A nanobody at this site has to cover a largely nonpolar surface of helices and an adjoining loop while also accommodating the charged and polar side chains around it. The target is a DUF6694 family lipoprotein from Alcanivorax. Every structure and binding outcome described here is a computed prediction, with nothing measured in the laboratory.

Target sequence: MKGCVRLLFMMVALWLAGCAGPRIDGTSEESLLQTIDQVRASLPEDLHSQFNEALMLVAFSQIGQEYVAATSPEELAAAAEQVRSGLDSLSANQILRQARAIRAREQKMKSRESHRETP

Starting nanobody: QVQLVESGGGSVQAGGSLRLSCAASGRTDDIWAMAWFRQAPGKERENVAVILTIGGSTYYAESVKGRFTISRDNAKNTVYLQMNSLKPEDTAVYYCAATRGFSSKLFSPESYDYWGQGTQVTVSS

In silico complex, binder last:
């Protein structure tokens, strides 16, 4: 995160080198929880609920289909690792953007289903 | 803060059914998973079932697979445990639990931040 300051003339050059704000560190469960809190806190408070919903949607999207009906500790551990890996290095804006893409795909599927029901 | 309140426990004959409810209140929009645990006298608390709050994926302990069903009503922030074909060995205090973490240890009580008071289930022969 060093060099990520956006305000002064010399700071403009540093900002072009490019900090997008805090990012998720998914390399452990502890770092994941801590950095989720940091990433959320980087947003205005009125966006925290929207961020929580987006985070949950993106997290779920990382889980492979083979783990949807998982019933063992090993399968649950693999699902959790997929979540951590998939969230790793994401910024708040990337999480919000991925959630929008997921919702758009769902809306497209609902629109197609609606047209099929109308002969 | 999340508060969890269980209900629906009671006594039933072997082969019978019960449905437990767990109402969640407070900040629930970032709960990752909810689960049912149980503790029989002289035994450690053990996982019964887990549900992920987004997508609705469910996981079951082997001893209850095919007999118990966990489900969630998003509109009421309520999780249910439908228990069919009950056996005397299902007798225990049943606890509802919730976690905000994306823990890999969802069968372990240590992964859950919030707990209900427990509700007794007794299955007689």
């Amino acid at each position: 995160m060093k060099g990520c300051v956006r305000l002064l003339f010399m700071m403009v050059a540093l900002w072009l080198a490019g900090c997008a704000g805090p990012r998720i560190d998914g390399t452990s469960e502890e770092s994941l929880l801590q950095t989720i809190d940091q990433v959320r806190a980087s947003l205005p408070e009125d966006l925290h609920s929207q961020f929580n919903e987006a985070l949950m949607l993106v997290a779920f999207s990382q889980i492979g289909q083979e783990y949807v009906a998982a019933t063992s500790p090993e399968e649950l551990a693999a699902a959790a690792e997929q979540v951590r890996s998939g969230l790793d290095s994401l910024s708040a804006n990337q999480i919000l953007r991925q959630a929008r893409a997921i919702r758009a795909r769902e809306q497209k599927m609902k629109s197609r289903e609606s047209h099929r029901e109308t002969p | 803060q999340v508060q969890l309140v269980e209900s629906g426990g009671g006594s039933v004959q072997a082969g019978g059914s019960l449905r437990l409810s767990c109402a969640a209140s407070g900040r629930t929009d970032d709960i990752w998973a909810m689960a049912w645990f149980r503790q029989a006298p002289g035994k450690e608390r053990e996982n019964v079932a887990v549900i992920l709050t987004i997508g609705g994926s469910t996981y079951y302990a082997e001893s209850v697979k095919g007999r118990f069903t966990i489900s969630r009503d998003n509109a009421k922030n309520t999780v249910y445990l439908q228990m069919n074909s009950l056996k005397p060995e299902d007798t225990a205090v049943y606890y509802c639990a919730a976690t905000r973490g994306f823990s890999s240890k969802l069968f372990s009580p240590e992964s859950y931040d919030y707990w209900g008071q427990g509700t007794q289930v007794t299955v007689s022969s």

Numbering runs sequentially along each chain, without an antibody scheme. Mutations are always in the binder, and each trial is compared with the reference, the best design so far.

Trial 1 makes L106V in CDR3, where leucine packs against the target's Leu76. The predicted verdict is detrimental. No reliable binding pose emerges, perhaps because valine is too short to make the same contact.

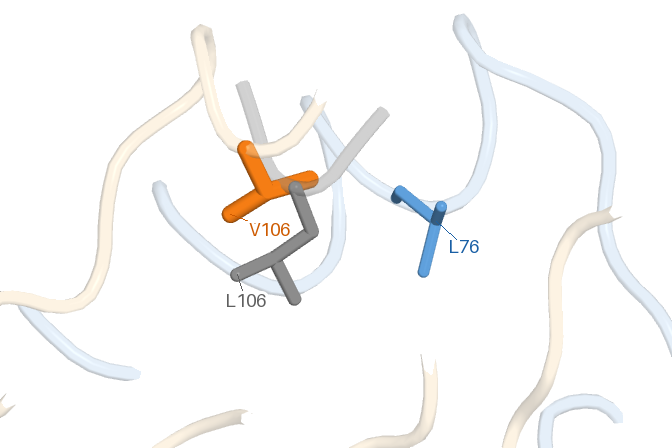
L106V beside target Leu76, with the old side chain in gray, the new one in orange and target residues in blue. Throughout, dashed lines are the polar contacts of just the one model drawn; some don't hold up in repeat predictions, and the text doesn't count them.

Trial 2 pairs Y59P/G101D. In CDR2, Tyr59 hydrogen-bonds to the backbone of target Tyr67 and packs against Ala70, Thr71 and Leu76, while Gly101 in CDR3 grazes target Leu33. For modelled binding, the pair is harmful. Pro59 keeps only Ala70, and Asp101 finds no steady partner. The binder's Phe102 gains target Ala80 but loses Ile36, Met56 and Ala59. Lost packing is a plausible cause, though either mutation could be responsible.

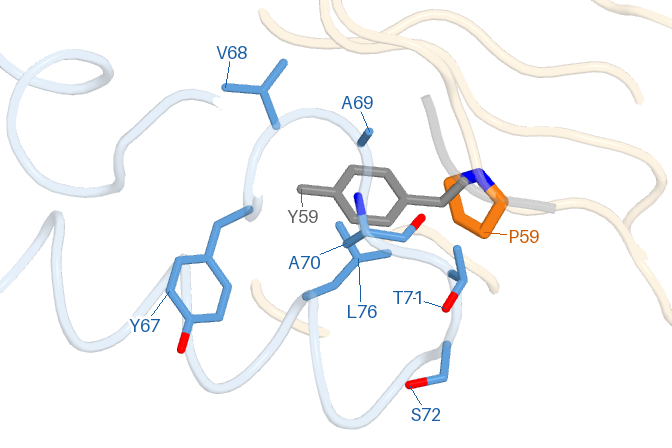
Y59P with target residues Tyr67 through Ser72 and Leu76.

Trial 3 changes CDR2 with L52F/T53L, at residues that only brush target Ile63 and Met56, respectively. The computed outcome is a decline. Phe52 packs against target Phe60 and Tyr67, and Leu53 has no lasting contact. The binder's Arg100 gains a salt bridge to target Asp37 but approaches the like-charged Arg40, while Phe102 loses Leu32, Ile36 and Met56. The added bulk may shift the binder enough to unseat that ring.

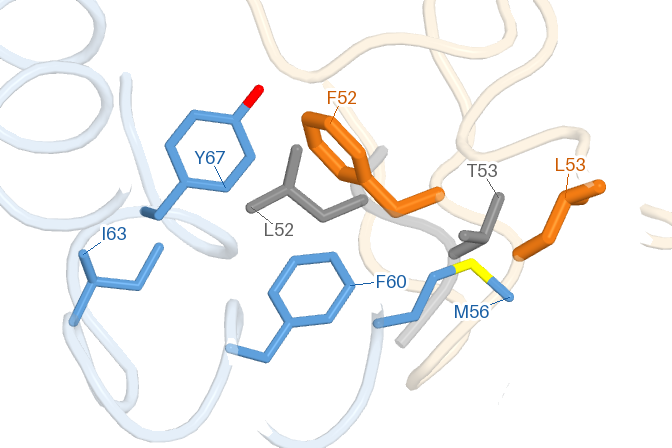
L52F/T53L near target Met56, Phe60, Ile63 and Tyr67.

Trial 4 tries L106H, replacing the leucine that rests on target Leu76. Predicted binding deteriorates. The complex has no dependable arrangement, and a polar ring may be a poor substitute for an aliphatic contact.

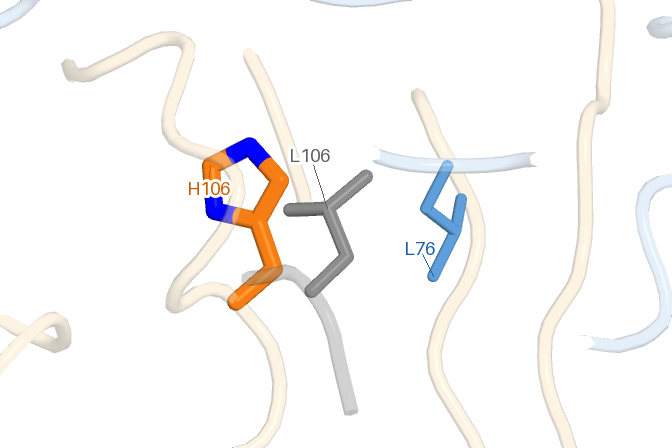
L106H beside target Leu76.

Trial 5 introduces S103G/S104G in CDR3. Ser103 lightly touches target Glu29 and Ala80, while Ser104 hydrogen-bonds to Glu29 through both backbone and side chain and packs against Ala77. The variant sharply reduces expected binding, and its placement is uncertain. Two glycines remove the hydroxyls and probably loosen the loop, though their effects cannot be separated.

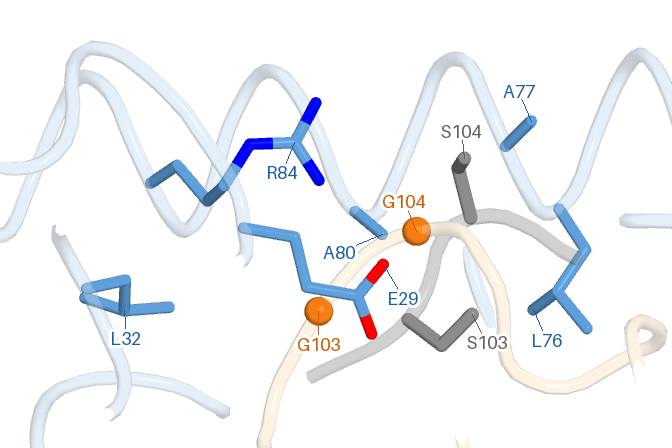
S103G/S104G with target residues including Glu29, Ala77 and Ala80.

Trial 6 makes S104D alone, at the serine bonded to target Glu29. The modelled verdict is unfavorable, with no trustworthy pose. Aspartate replaces a hydrogen-bond donor with a negative charge that would likely repel the glutamate.

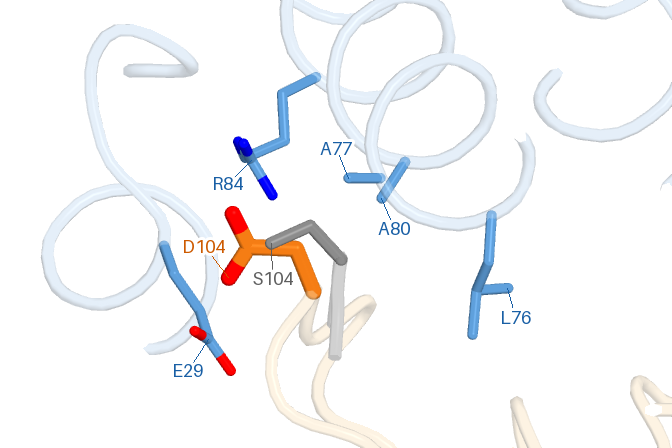
S104D with target residues including Glu29 and Ala77.

Trial 7 tests K105F at a CDR3 lysine with no steady target contact. For predicted binding, it is very harmful. The variant cannot be placed with confidence, and the lysine's contacts do not explain the loss.

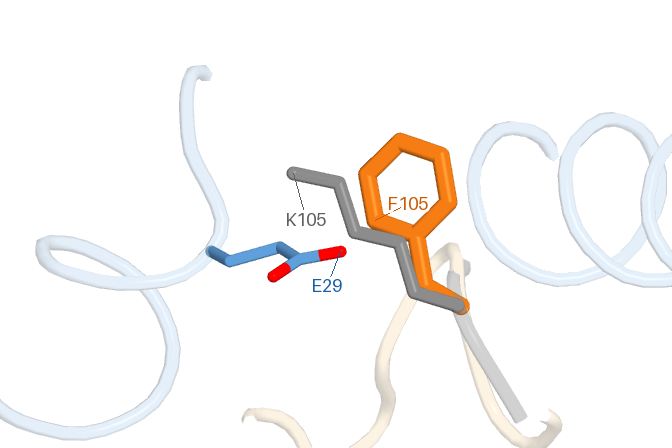
K105F with target Glu29.

Trial 8 puts a charge on the leucine position facing target Leu76, with L106D. The computed result is a decline, again without a settled pose. Valine, histidine and aspartate all fall short, suggesting that both the shape and the nonpolar character of leucine matter in this reference.

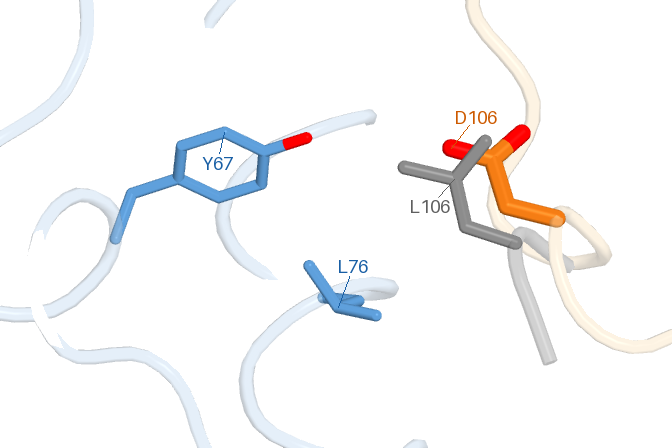
L106D with target Tyr67 and Leu76.

Trial 9 combines W32M/S57L. Trp32 in CDR1 packs against target Met56, Ile63 and Val83, and Ser57 in CDR2 skims target Val68. Expected binding worsens, and no clear docking arrangement appears. Losing the aromatic ring or crowding the target's loop could each account for this.

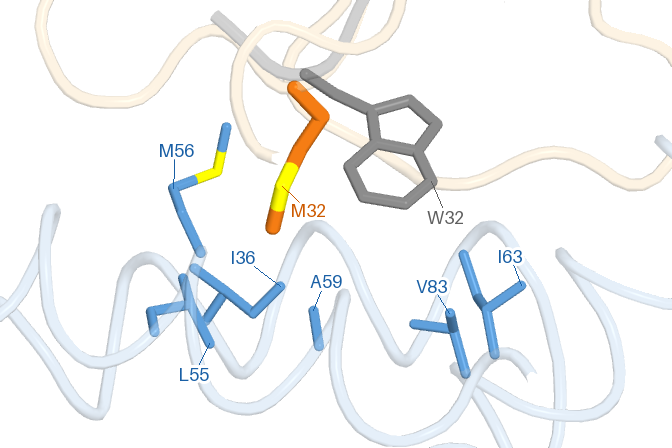
W32M with target residues including Met56, Ile63 and Val83.

Trial 10 makes D29S in CDR1, where aspartate hydrogen-bonds to target Ser49 and Asn52 and packs against the latter. The variant greatly reduces modelled binding and yields no credible pose. Serine is shorter and uncharged, so it probably cannot reproduce the carboxylate's bonds.

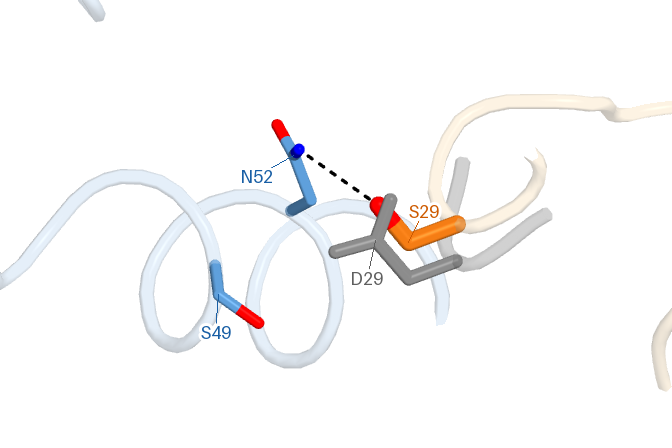
D29S with target Ser49 and Asn52.

Trial 11 tries I54R in CDR2, where isoleucine packs against target Met56, Leu57 and Phe60. The predicted verdict is strongly beneficial, and this variant becomes the reference. Arg54 retains Met56 and Phe60, while the binder's Asp30 gains Met56 and Trp32 gains Ala80. Arginine's long stem can pack while its charged tip stays in water, which may let CDR1 settle more closely. No new salt bridge appears to explain the gain.

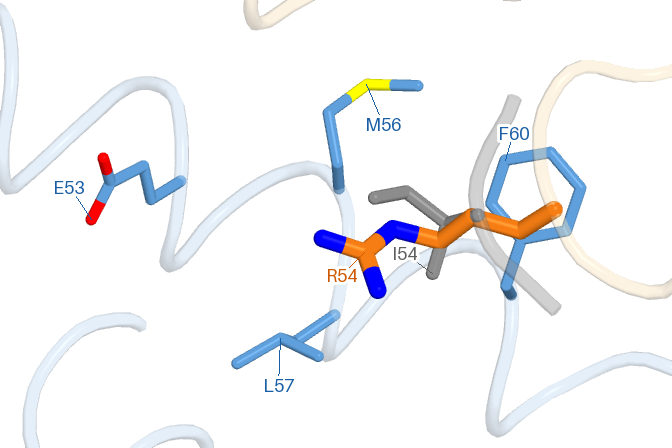
I54R with target Glu53, Met56, Leu57 and Phe60.

Trial 12 makes Y59L, at a tyrosine that now packs against target Thr71 and Leu76. For computed binding, this is harmful. Leu59 keeps both contacts and adds Ser72 and Pro73, and the backbone of the binder's Phe102 gains a hydrogen bond to target Arg84. These added contacts leave the decline unexplained.

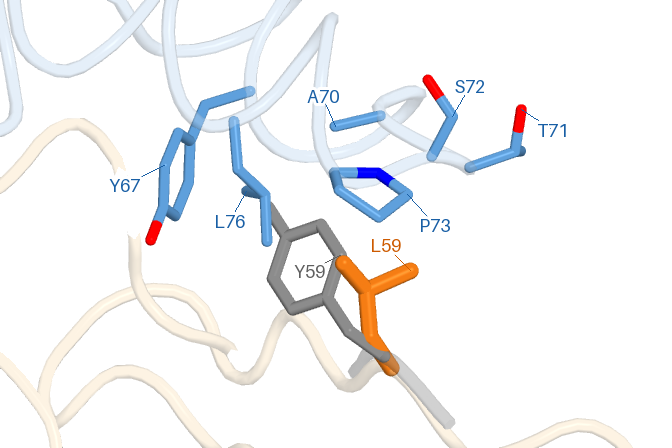
Y59L with target residues including Thr71, Ser72, Pro73 and Leu76.

Trial 13 changes CDR3 with F107D, removing a ring that packs against target Pro73 and Leu76. The expected outcome is an improvement, and the mutation joins I54R in the reference. Asp107 only grazes Pro73, and the binder's Tyr59 loses Thr71. The contacts offer no direct explanation, although removing the ring may give neighboring residues room to settle.

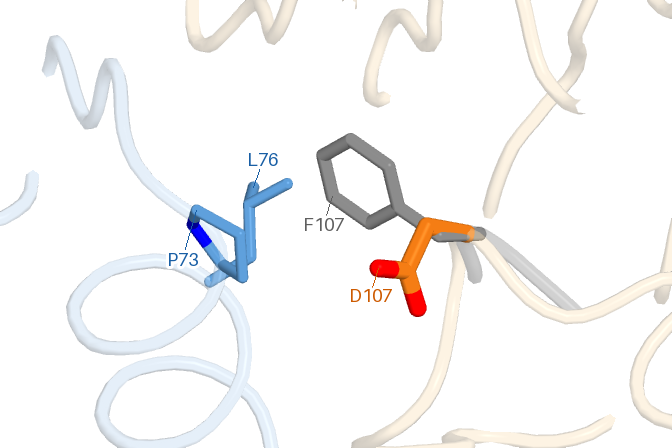
F107D with target Pro73 and Leu76.

Trial 14 combines L52Y/R54P. Leu52 now packs against target Phe60 and Leu76, and Arg54 against Met56 and Phe60. Predicted binding deteriorates greatly. Both replacements keep those partners, and new contacts form elsewhere, including a hydrogen bond from binder Lys65 to the backbone of target Thr71. However, the CDR1 contacts with Met56 and Ala80 that arrived with Arg54 disappear. Proline's rigidity or tyrosine's bulk may undo that fit.

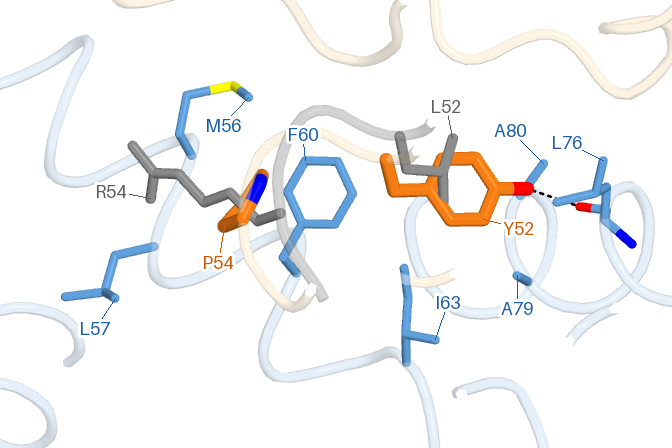
L52Y/R54P with target residues including Met56, Phe60 and Leu76.

Trial 15 tests T58I in CDR2, where threonine forms a backbone-to-backbone hydrogen bond with target Ala70. The variant does essentially nothing to modelled binding and is not kept. Ile58 only brushes Ala69 and Ala70, while the binder's Leu106 regains contact with target Leu76. The loss and gain may roughly cancel.

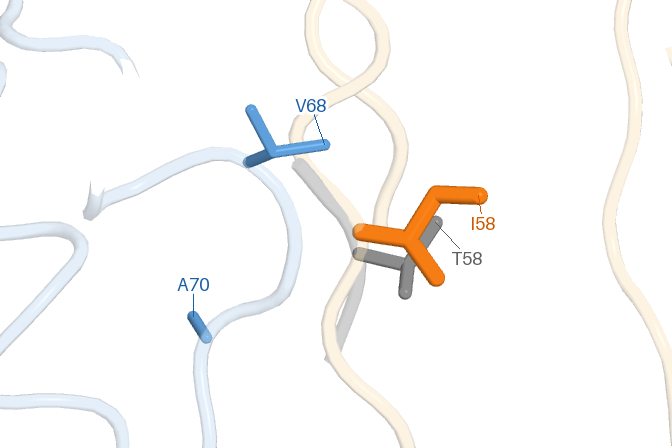
T58I with target Val68 and Ala70.

Trial 16 pairs W32Y/Y59L. Trp32 now packs against target Phe60, Ile63, Ala80 and Val83, and Tyr59 against Ser72, Pro73 and Leu76. The computed verdict is beneficial, and both mutations enter the reference. Tyr32 rests on Met56 and Phe60, while Leu59 keeps the old tyrosine's partners. The smaller ring at position 32 may fit the helix better. Y59L alone was unfavorable, but that was before F107D, so neither mutation can take sole credit.

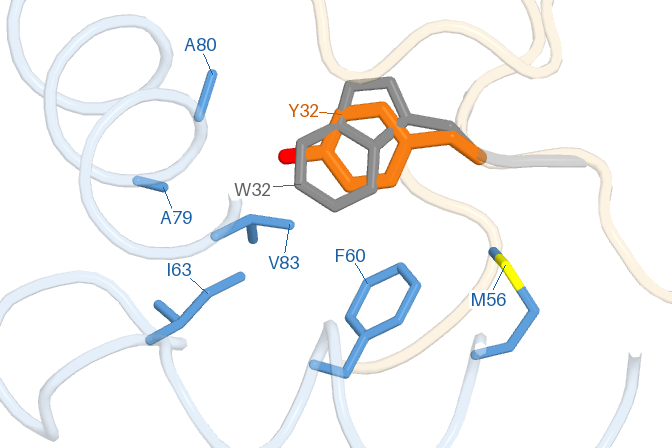
W32Y with target residues including Met56, Phe60, Ile63 and Val83.

Trial 17 makes F102Y in CDR3, where phenylalanine packs against target Leu32, Ile36, Met56, Ala59, Val83 and Leu87. For predicted binding, it is very harmful, and no convincing pose remains. The added hydroxyl would probably be cramped and lack a hydrogen-bond partner in this nonpolar pocket.

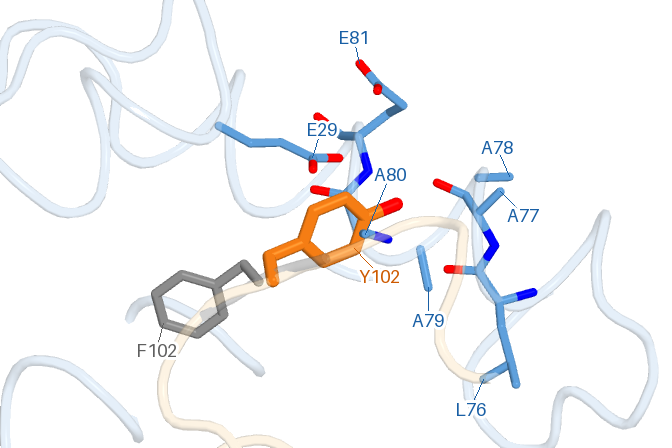
F102Y laid onto the earlier design's pose, with target Glu29 and Leu76 through Glu81.

The best design overall carries W32Y/I54R/Y59L/F107D. It is predicted to bind far better than the starting nanobody, with a confidently modelled interface.

Final nanobody: QVQLVESGGGSVQAGGSLRLSCAASGRTDDIYAMAWFRQAPGKERENVAVILTRGGSTLYAESVKGRFTISRDNAKNTVYLQMNSLKPEDTAVYYCAATRGFSSKLDSPESYDYWGQGTQVTVSS

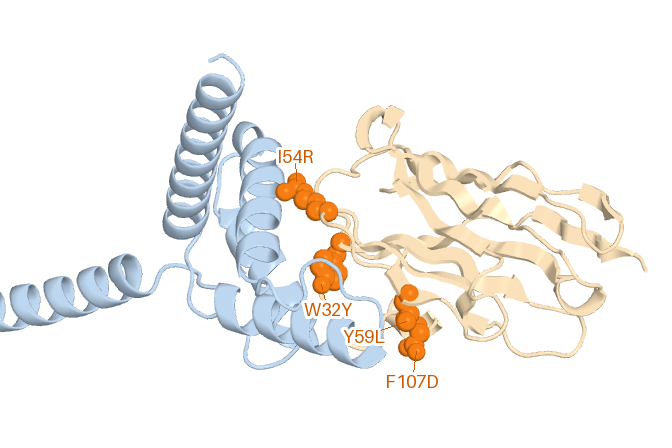
The whole final complex, with the target in pale blue, the binder in pale orange and the side chains that differ from the start as orange spheres.

The predictions favor a nonpolar center held by well-matched polar contacts. The binder's Phe102 fills the pocket between the target's helices and is best left without a hydroxyl. Target Met56 and Phe60 suit an aromatic residue at binder position 32 and the long stem of Arg54, with Leu52 spanning Phe60 and Leu76. Along the target's loop, binder Ser57 and Thr58 hydrogen-bond to the backbone. Leu59 covers target Ser72, Pro73 and Leu76, though it is favored only alongside Tyr32 and Asp107, and position 107 does not need a ring.

At the edges, the models favor binder Asp29 bonding to target Asn52 and Ser104 donating hydrogen bonds to Glu29, while Asp30 maintains a salt bridge with Arg40. They argue against an acid facing Glu29, paired glycines in CDR3, and the tested replacements of Lys105 and Leu106, even though neither is a steady contact in the final design. Combinations that put an aromatic ring at position 52 or proline in CDR2 also fare worse, and extra contacts alone are no assurance of better predicted binding.